# Designing a Two-Helix Binder for a Surface on Archease

The target is protein archease from Eumetazoa, a protein best known as a helper of the RNA ligase RtcB. The chosen site poses a mixed chemical problem. Oily and aromatic side chains offer a binder somewhere to bury its own, but acidic groups surround them and punish a badly placed charge. A strand running alongside adds polar backbone that can be hydrogen bonded. A good binder must satisfy all three features at once.

All the gains, losses and ties described here were calculated by computer, as were the structures; none was measured in a laboratory.

Target sequence: MEEKLPAYEENTSGYHNVIKKFEYLDHTADVQIHSWGDNIEETFEQAAMAMFNYMTDIDGVRPVKTVEITAEGTDYMSLLFHFMDEFLFLSSCDDFFMAREIKITNFDRENWRMEALGYGEDFNQERHGGKGTEVKAITYSAMQVIESEAKSEIFVIVDI

Starting binder sequence: KLRTPEQWLQMYEKHSRRYLKQAESVYEYYLRQGYSEEGAFREMLAIIAPPFERFLPMLLEAMEEQRRALQ

Predicted structure:
């Protein structure tokens, strides 16, 4: 007996749906993001994409503007914190940038430094929703970064 | 449109308050990882101290624009 594969629908913007390697776990008043990937870079990208997807449906965000961030830390925890907070800052600026996809272009493992591009657009209230959920902060609460050869995973709670 | 220098300083203050709210969490996290009190405090400071460099280029650009507007 074969199970039918789920169908993907293209969104109204004409772009294919974003590949999502994240889920939201049941927790109390805050949101716990669980992301994964084939390597740590993909897992970081997916964690930040999950943060944006909670604020607005990223399948409806057009990849027409590119932003660049640099994040630094002293371990995976502080690197993840700053990586996500750099993007969160851009979503708080006057332009309210929302990323559809994120690509890490450089990871200096010796210096705990990442460079990344975000592809997306500025938030448009009519197209992206009149009532978005705001992410207010990245937290260290229950944060885990798990790197392995087969699969990397992140758990991070964001305040809403 | 660019923010004024005052608007950038207000954003810096807002973000600094967010970082300060995390200070206790970060400190406690590193204590639970086995860091000494001094080590955990250093990690906490690394989280809450660095944001000024993020704002400096934006602040400098806003000050230049304000200066040009006053000529």
């Amino acid at each position: 007996m074969e199970e039918k594969l789920p169908a993907y629908e293209e969104n109204t913007s004409g772009y294919h749906n974003v590949i999502k390697k994240f889920e939201y776990l049941d927790h109390t008043a805050d949101v716990q993001i669980h992301s994964w990937g084939d390597n740590i870079e993909e897992t970081f990208e997916q964690a930040a994409m999950a943060m944006f997807n909670y604020m607005t449906d990223i399948d409806g965000v057009r990849p027409v503007k590119t932003v660049e961030i640099t994040a630094e830390g002293t371990d995976y925890m502080s690197l993840l914190f700053h990586f996500m907070d750099e993007f969160l800052f851009l979503s708080s600026c006057d332009d309210f940038f929302m990323a559809r996809e994120i690509k890490i272009t450089n990871f200096d493992r010796e210096n705990w430094r990442m460079e990344a591009l975000g592809y997306g657009e500025d938030f448009n209230q009519e197209r992206h929703g009149g009532k978005g959920t705001e992410v207010k902060a990245i937290t260290y609460s229950a944060m885990q970064v798990i790197e392995s050869e087969a699969k990397s995973e992140i758990f991070v709670i964001v305040d809403i | 449109k660019l923010r004024t220098p005052e608007q950038w300083l207000q954003m810096y203050e807002k973000h600094s308050r967010r970082y300060l709210k995390q200070a206790e969490s970060v400190y406690e996290y590193y204590l639970r990882q086995g860091y000494s009190e001094e080590g955990a405090f250093r990690e906490m400071l690394a989280i809450i101290a660095p944001p000024f460099e993020r704002f400096l280029p934006m602040l400098l650009e806003a000050m230049e624009e304000q200066r040009r507007a006053l000529q």

On the target, Met77, Phe81, Leu88, Phe89 and Tyr140 supply the greasy and aromatic surface. Asp75, Asp85, Glu86, Asp94, Glu134 and Asp159 supply negative charge, and residues 136 to 139 form the strand. The starting binder, the first template, met this surface with two helices and a short N-terminal loop.

## 1. R3K + Y30V

This variant changed Arg3, in the binder's N-terminal loop, to lysine and Tyr30, on helix 1, to valine. The pair was predicted to be strongly harmful, so the template stayed as it was. In the template, Arg3 formed a salt bridge with target Asp94 and lay against Cys93, while Tyr30 hydrogen bonded to Asp75 and Tyr140. The variant's placement was too uncertain for its new contacts to be read. Valine cannot hydrogen bond through its side chain, which may have contributed, but the two mutations were not separated.

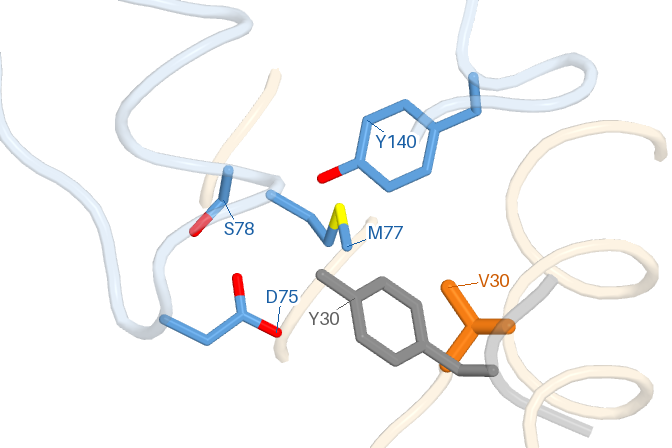
Y30V, laid onto the earlier design's pose, with the old side chain in gray, the new one in orange and target residues Asp75, Met77, Ser78 and Tyr140 in blue. Throughout, dashed lines are the polar contacts of just the one model drawn; the discussion ignores those that don't recur across predictions.

## 2. I47L

Here Ile47, on helix 2 of the binder, became leucine. The result was a poorer predicted binder, and the template was kept. Ile47 had rested against target Phe81 and Tyr140, part of the site's aromatic surface. Leucine is equally oily and about the same size, so the drop is not obvious from chemistry. Nor do contacts explain it, because the model gave no trustworthy placement for the variant.

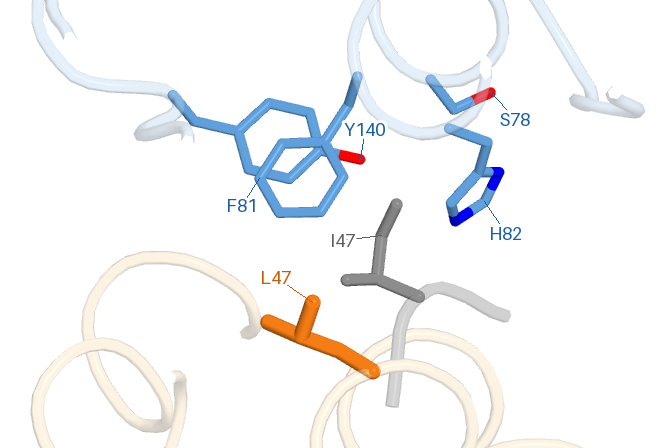
I47L beside target residues Ser78, Phe81, His82 and Tyr140.

## 3. R18K + Y30H

Two helix 1 residues changed together: Arg18 to lysine and Tyr30 to histidine. The combination was predicted to be strongly harmful, and the template did not change. Arg18 had hydrogen bonded to the backbone of target Lys136 and lain along Ala137, while Tyr30 had engaged Asp75 and Tyr140. No reliable arrangement was predicted for the replacements. Lysine preserves the positive charge at position 18, so charge loss there cannot be the reason, and the harm cannot be assigned to either mutation.

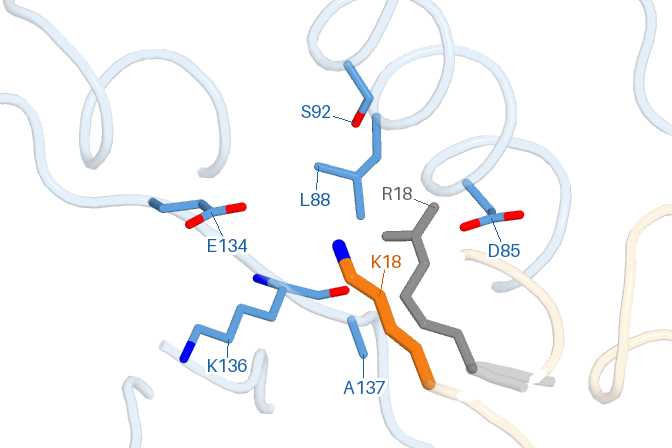
R18K, laid onto the earlier design's pose, near target residues Asp85, Leu88, Ser92, Glu134, Lys136 and Ala137.

## 4. Y19T

Tyr19, on helix 1, was replaced by threonine. The mutation was predicted to be harmful, leaving the template in place. Tyr19 had covered part of target Phe81 and hydrogen bonded to Asp85, combining an aromatic contact with a polar one. Threonine keeps a hydroxyl group but is much smaller and has no ring, so lost aromatic surface is a plausible cause. The variant's own contacts could not be read with confidence.

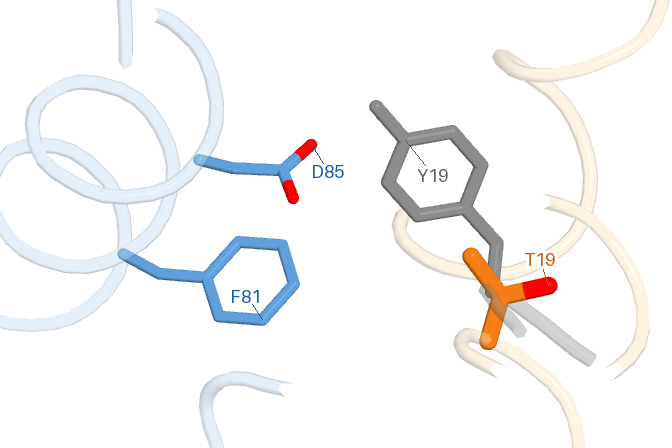
Y19T beside target residues Phe81 and Asp85.

## 5. V26I

Val26, near the middle of helix 1, became isoleucine. This was a far better predicted binder, and V26I was carried into a new template. Valine had touched only target Tyr140; isoleucine reached both Tyr140 and Phe81. Its extra carbon probably filled oily space between binder and target more fully. Elsewhere, Arg18 gained contact with Leu88 and a hydrogen bond to Ser92, and Lys21 met Ala137. Some contacts disappeared, including the Tyr30 hydrogen bond to Asp75, so the gain was not a simple matter of adding interactions.

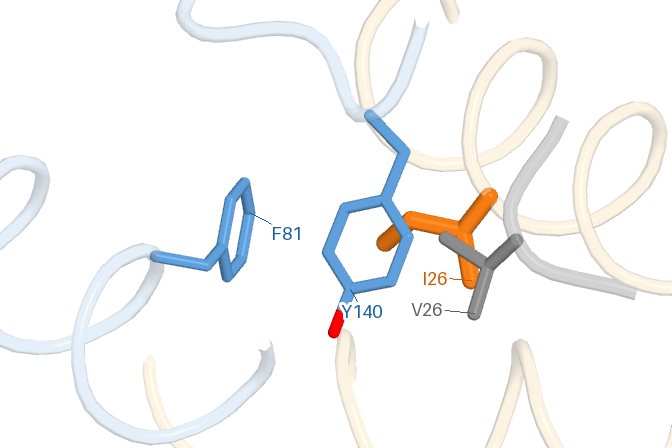
V26I beside target residues Phe81 and Tyr140.

## 6. K1N + I47A

Lys1, in the N-terminal loop, became asparagine, and Ile47, on helix 2, became alanine. Together they made a poorer predicted binder, and the V26I template remained. Lys1 had formed a salt bridge with target Asp95, which Asn1 did not replace. Ile47 had touched Ser78, Phe81 and Tyr140, and its backbone had hydrogen bonded to His82. Ala47 kept only that backbone bond. The loss of oily surface at position 47 may have mattered, though K1N could have contributed too.

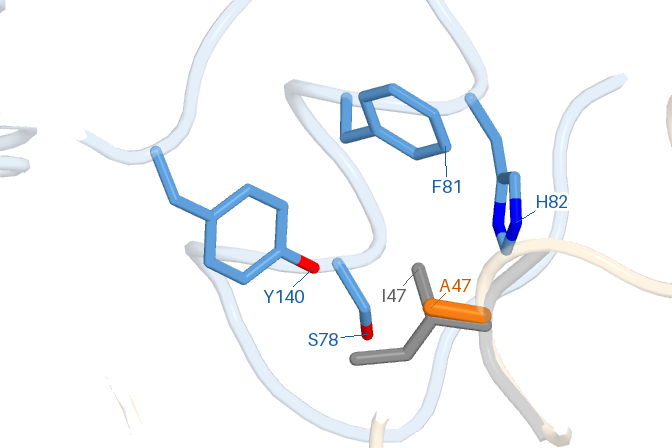
I47A beside target residues Ser78, Phe81, His82 and Tyr140.

## 7. R3E + Y29D

Arg3, in the loop, was changed to glutamate and Tyr29, on helix 1, to aspartate. The pair was predicted to be strongly harmful, so neither mutation was kept. Glu3 lost the salt bridge to target Asp94. Tyr29 had lain against Met77 and Tyr140, whereas Asp29 had only marginal contact with them. The whole binder also shifted, and His15 left Phe89. A small, charged side chain is a poor substitute for an aromatic ring on an oily surface, but the share owed to each mutation is unknown.

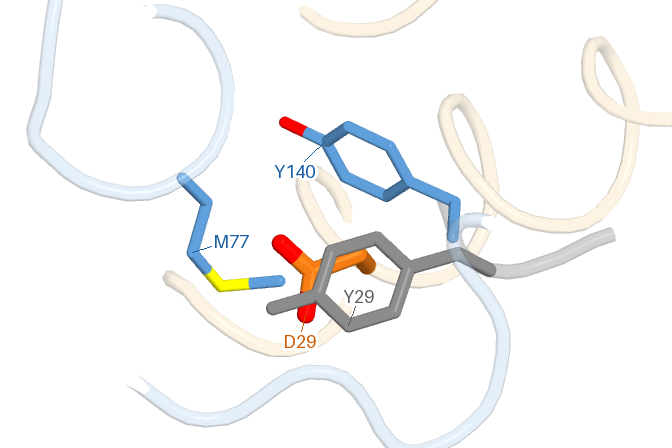
Y29D beside target residues Met77 and Tyr140.

## 8. I47L

The leucine mutation at helix 2 position 47 was now made in the V26I template. This time it was predicted to be harmless, with no clear gain, and Ile47 was retained. Leu47 still touched target Ser78 and Tyr140 and kept its backbone hydrogen bond to His82, but lost contact with Phe81. The similar size and oiliness of the two side chains may explain the tie. The same swap had been harmful in the starting binder, so its effect depended on its surroundings.

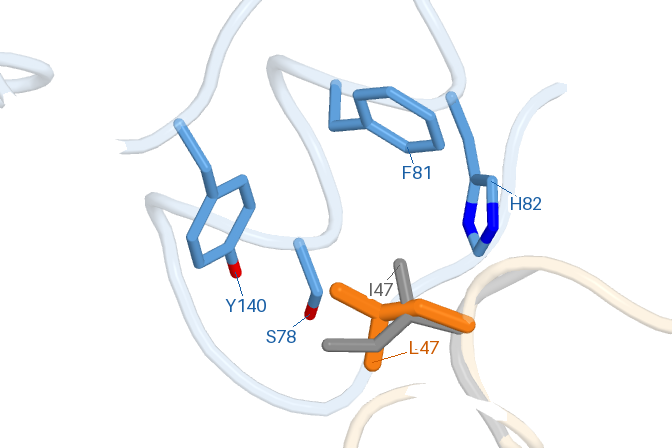
I47L in the V26I template, beside target residues Ser78, Phe81, His82 and Tyr140.

## 9. S25Q

Ser25, on helix 1, became glutamine. The variant was a poorer predicted binder, and serine stayed in the template. Ser25 had sat against target Thr139, its side chain hydrogen bonded to the backbone of Tyr140. Gln25 made only weak contact with Thr139, Tyr140 and Ser141. Both residues are polar, so size is the likelier problem: the longer side chain may not have suited this close approach. Contacts from His15 to Phe89 and from Arg18 to Leu88 and Ser92 were lost as well.

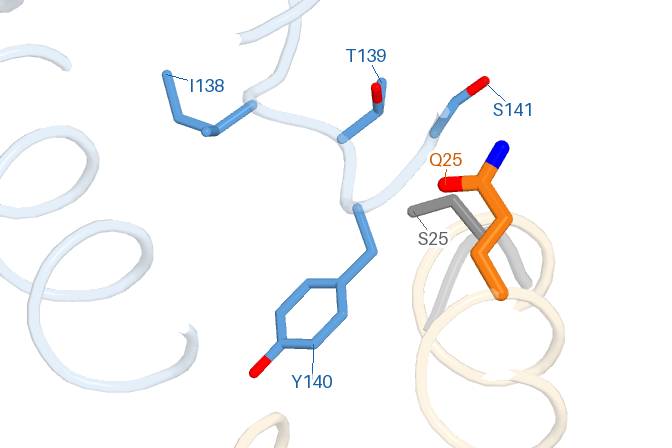
S25Q beside target residues Ile138, Thr139, Tyr140 and Ser141.

## 10. Y29R

Tyr29, on helix 1, was replaced by arginine, with no other change. The mutation was predicted to be strongly harmful, and the template was unchanged. Tyr29 had covered target Met77 and Tyr140. Arg29 instead hydrogen bonded to the backbone of Tyr140 and Met143, while the binder shifted. Lys14 lost its salt bridge with Glu134, and His15 again left Phe89. The new polar bonds apparently did not repay the loss of an aromatic side chain from an oily contact.

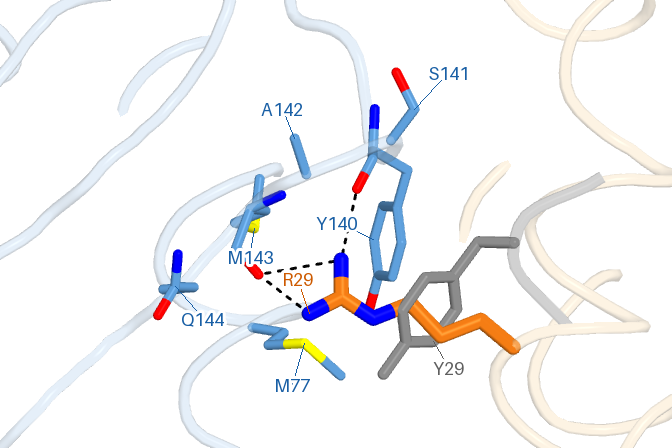
Y29R beside target residues Met77, Tyr140, Ser141, Ala142, Met143 and Gln144.

## 11. H15F + L20A

Two positions on helix 1 changed: His15 to phenylalanine and Leu20 to alanine. The pair was predicted to be helpful, and both mutations joined V26I in the template. His15 had touched target Phe89 and Ser92; Phe15 kept those contacts and added Cys93. Residue 20 did not contact the target before or after. The less polar ring of phenylalanine probably suited Phe89 better, but no variant tested H15F alone, so L20A may also have contributed.

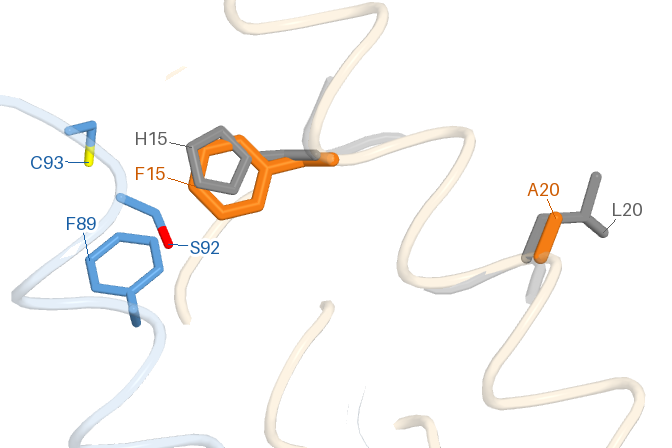
H15F + L20A beside target residues Phe89, Ser92 and Cys93.

## 12. R3Q + I26P

Arg3, in the loop, became glutamine, and Ile26, within helix 1, became proline. The combination was predicted to be strongly harmful, and the template was kept. Arg3 had bridged to target Asp94, while Ile26 had rested on Phe81 and Tyr140. The variant's placement was not reliable enough to show what replaced these contacts. Proline generally disrupts the middle of a helix, making it a reasonable suspect, although the two mutations were tested only together.

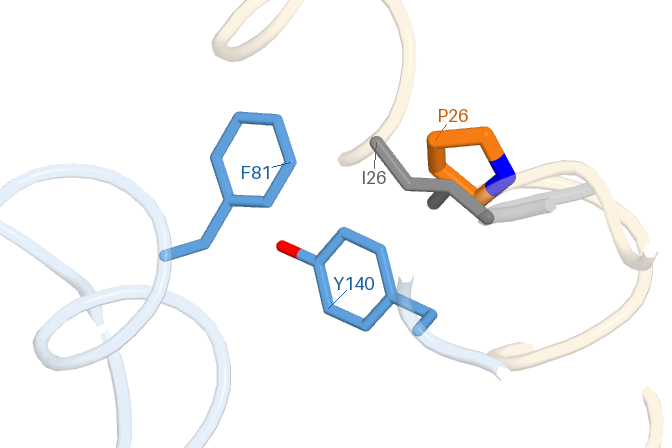
I26P beside target residues Phe81 and Tyr140.

## 13. K21N

Lys21, on helix 1, became asparagine. This gave a poorer predicted binder, so lysine remained. Lys21 had lain along target Ala137 and Thr139 and approached the acidic Asp159; Asn21 made no lasting contact. Asparagine is shorter and uncharged, which may explain the loss. Other contacts weakened too, including the Lys14 salt bridge to Glu134, while Phe55 gained contact with Phe89.

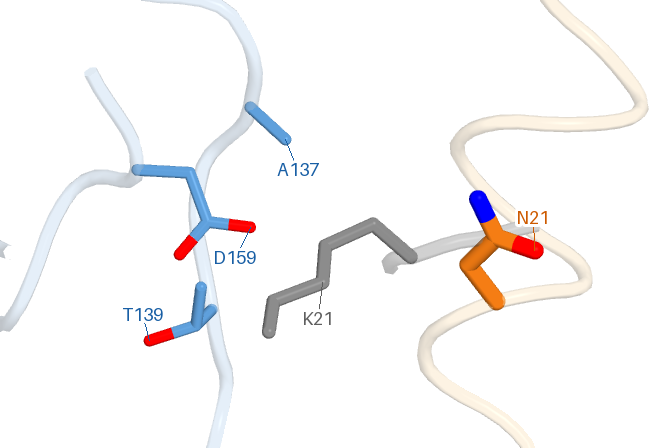
K21N beside target residues Ala137, Thr139 and Asp159.

## 14. Y30K + I47F

Tyr30, on helix 1, became lysine, and Ile47, on helix 2, became phenylalanine. Together they were predicted to be harmful, and the template held. Tyr30 had lain against target Tyr140, whereas Lys30 only grazed Thr74. Phe47 touched Phe81, His82 and Asp85 but lost Ser78, Tyr140 and the backbone hydrogen bond to His82. The larger ring may have fitted poorly where isoleucine had been, but this variant alone could not separate the two effects.

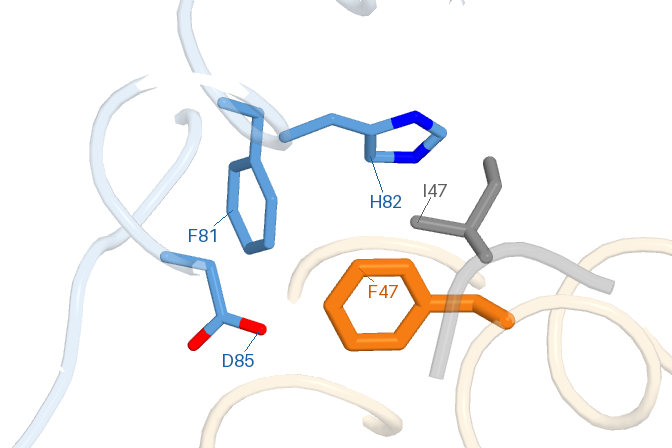
I47F beside target residues Phe81, His82 and Asp85, with the old binder laid onto the new pose.

## 15. I47M

Ile47, on helix 2, was replaced by methionine. The change was predicted to be neutral, so the template kept isoleucine. Met47 preserved contact with target Ser78, Phe81 and Tyr140, added His82 and retained the backbone hydrogen bond to His82. Meanwhile, Arg54 lost its salt bridge with Asp85. Methionine is oily and flexible, which probably let it fill much the same space as isoleucine.

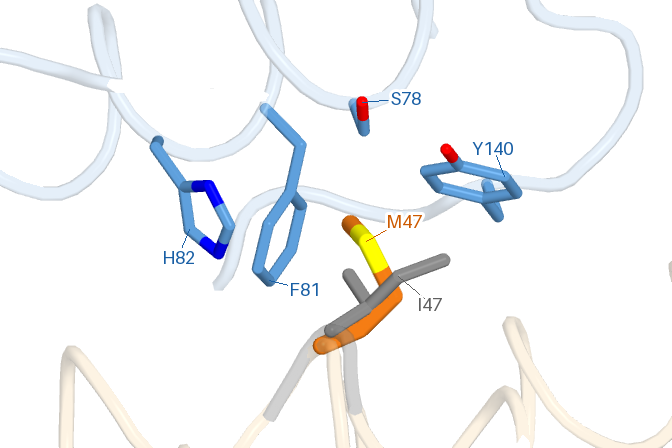
I47M beside target residues Ser78, Phe81, His82 and Tyr140.

## 16. P57R

Pro57, on helix 2, became arginine. The variant was a better predicted binder, and P57R was added to the template. Neither side chain touched the target. Ile48 gained contact with target Phe81, and Phe55 with Phe89, but Lys14, Phe15 and Arg18 each lost a contact. These mixed changes do not clearly explain the improvement. Because arginine suits a helix better than proline, the benefit may have come from the binder's own structure.

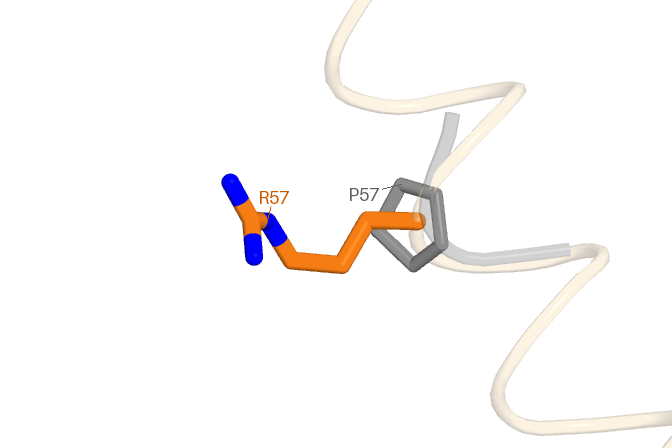
P57R, with no target residue close enough to be drawn.

## 17. R3I

Arg3, in the loop, was changed to isoleucine alone. The mutation was predicted to be harmless, and without an advantage it was not adopted. Arg3 had formed a salt bridge with target Asp94; the uncharged Ile3 made no lasting contact. The tie suggests that this salt bridge added little to predicted binding, perhaps because it lay at the edge of the interface.

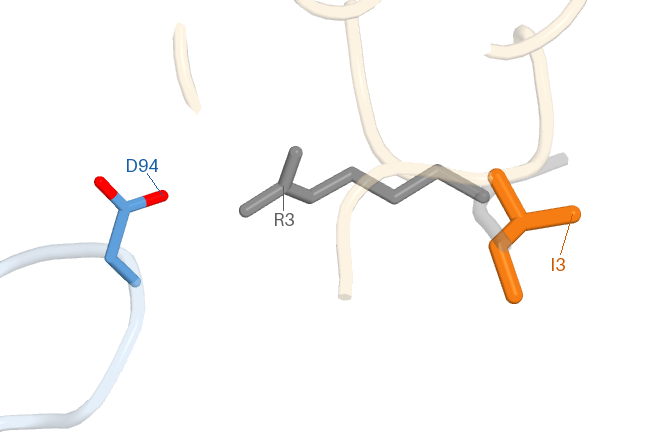
R3I beside target residue Asp94.

## 18. I47F

Phenylalanine was placed at helix 2 position 47 without a companion mutation. It was a poorer predicted binder, so Ile47 stayed. Phe47 touched target Ser78, Phe81, His82 and Tyr140, yet the backbone hydrogen bond to His82 was gone. New hydrogen bonds from Lys14 and Ser25 did not offset the decline. The bulk of the ring may have prevented the closer backbone approach. Phenylalanine here was therefore predicted to be harmful even without Y30K.

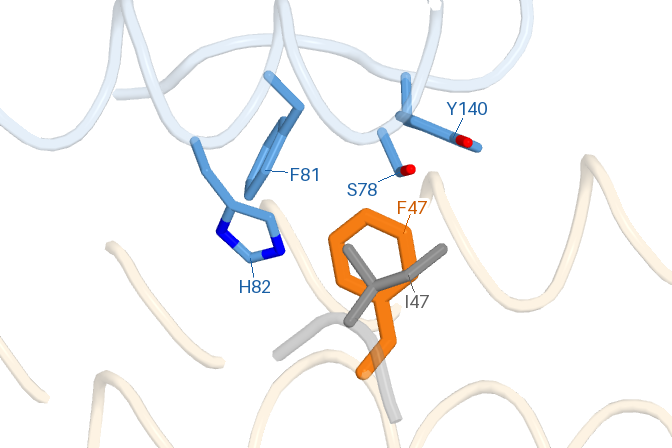
I47F alone, beside target residues Ser78, Phe81, His82 and Tyr140.

## 19. R18E

Arg18, on helix 1, became glutamate, reversing its charge. The mutation was predicted to be harmful, and arginine was retained. Arg18 had lain against target Leu88 and Ala137 and hydrogen bonded to Ser92 and the backbone of Lys136. Glu18 kept contact with Lys136 but came near the like-charged Asp159. That repulsion, with the loss of arginine's contacts, probably explains the decline. Gln22 also lost its hydrogen bond to Asp85.

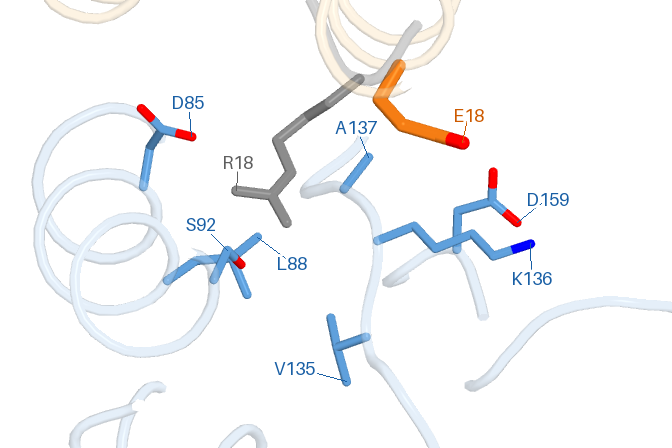
R18E beside target residues Asp85, Leu88, Ser92, Val135, Lys136, Ala137 and Asp159.

## The final design

The best predicted binder was the last template, which combined H15F, L20A, V26I and P57R. It was ranked far above the starting design, and its modelled interface was confident.

Final binder sequence: KLRTPEQWLQMYEKFSRRYAKQAESIYEYYLRQGYSEEGAFREMLAIIAPPFERFLRMLLEAMEEQRRALQ

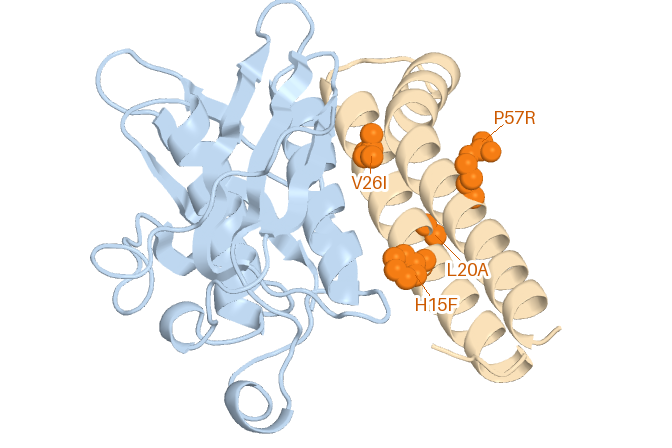
The whole final complex, with the target in pale blue, the binder in pale orange and the side chains that differ from the start as orange spheres.

## What this target wants from a binder

The predictions favor a helix 1 that sets oily side chains against the target's aromatic surface. At position 26, isoleucine was strongly preferred to valine, reaching both Phe81 and Tyr140. Position 29 called for tyrosine over Met77 and Tyr140: arginine alone was strongly harmful, as was aspartate when paired with R3E. Phenylalanine at position 15 suited Phe89, though its benefit was never separated from that of L20A. Tyrosine was also favored over threonine at position 19, at least in the starting binder.

On helix 2, position 47 favored a medium-sized, flexible or branched oily side chain. Isoleucine was the safest choice; methionine matched it, and leucine did so only in the improved template. Phenylalanine was harmful by itself, and alanine was harmful alongside K1N.

Polar positions had their own demands. Arginine at 18 and lysine at 21 suited the strand and its acidic neighbors, while glutamate at 18 and asparagine at 21 were unfavorable. Position 25 favored the small serine, which could bond to the backbone of Tyr140, over the longer glutamine.

Not every contact deserved equal protection. The Arg3 salt bridge with Asp94 appeared dispensable, since isoleucine was tolerated there. Every replacement of Tyr30 came with a second mutation, so its importance remains unsettled. P57R shows that a position away from the target can still matter to the prediction.

The predictions therefore advise against putting charge in place of Tyr29, negative charge at position 18, or an aromatic ring at position 47. Proline within helix 1 is also best avoided, although its one trial included a second mutation.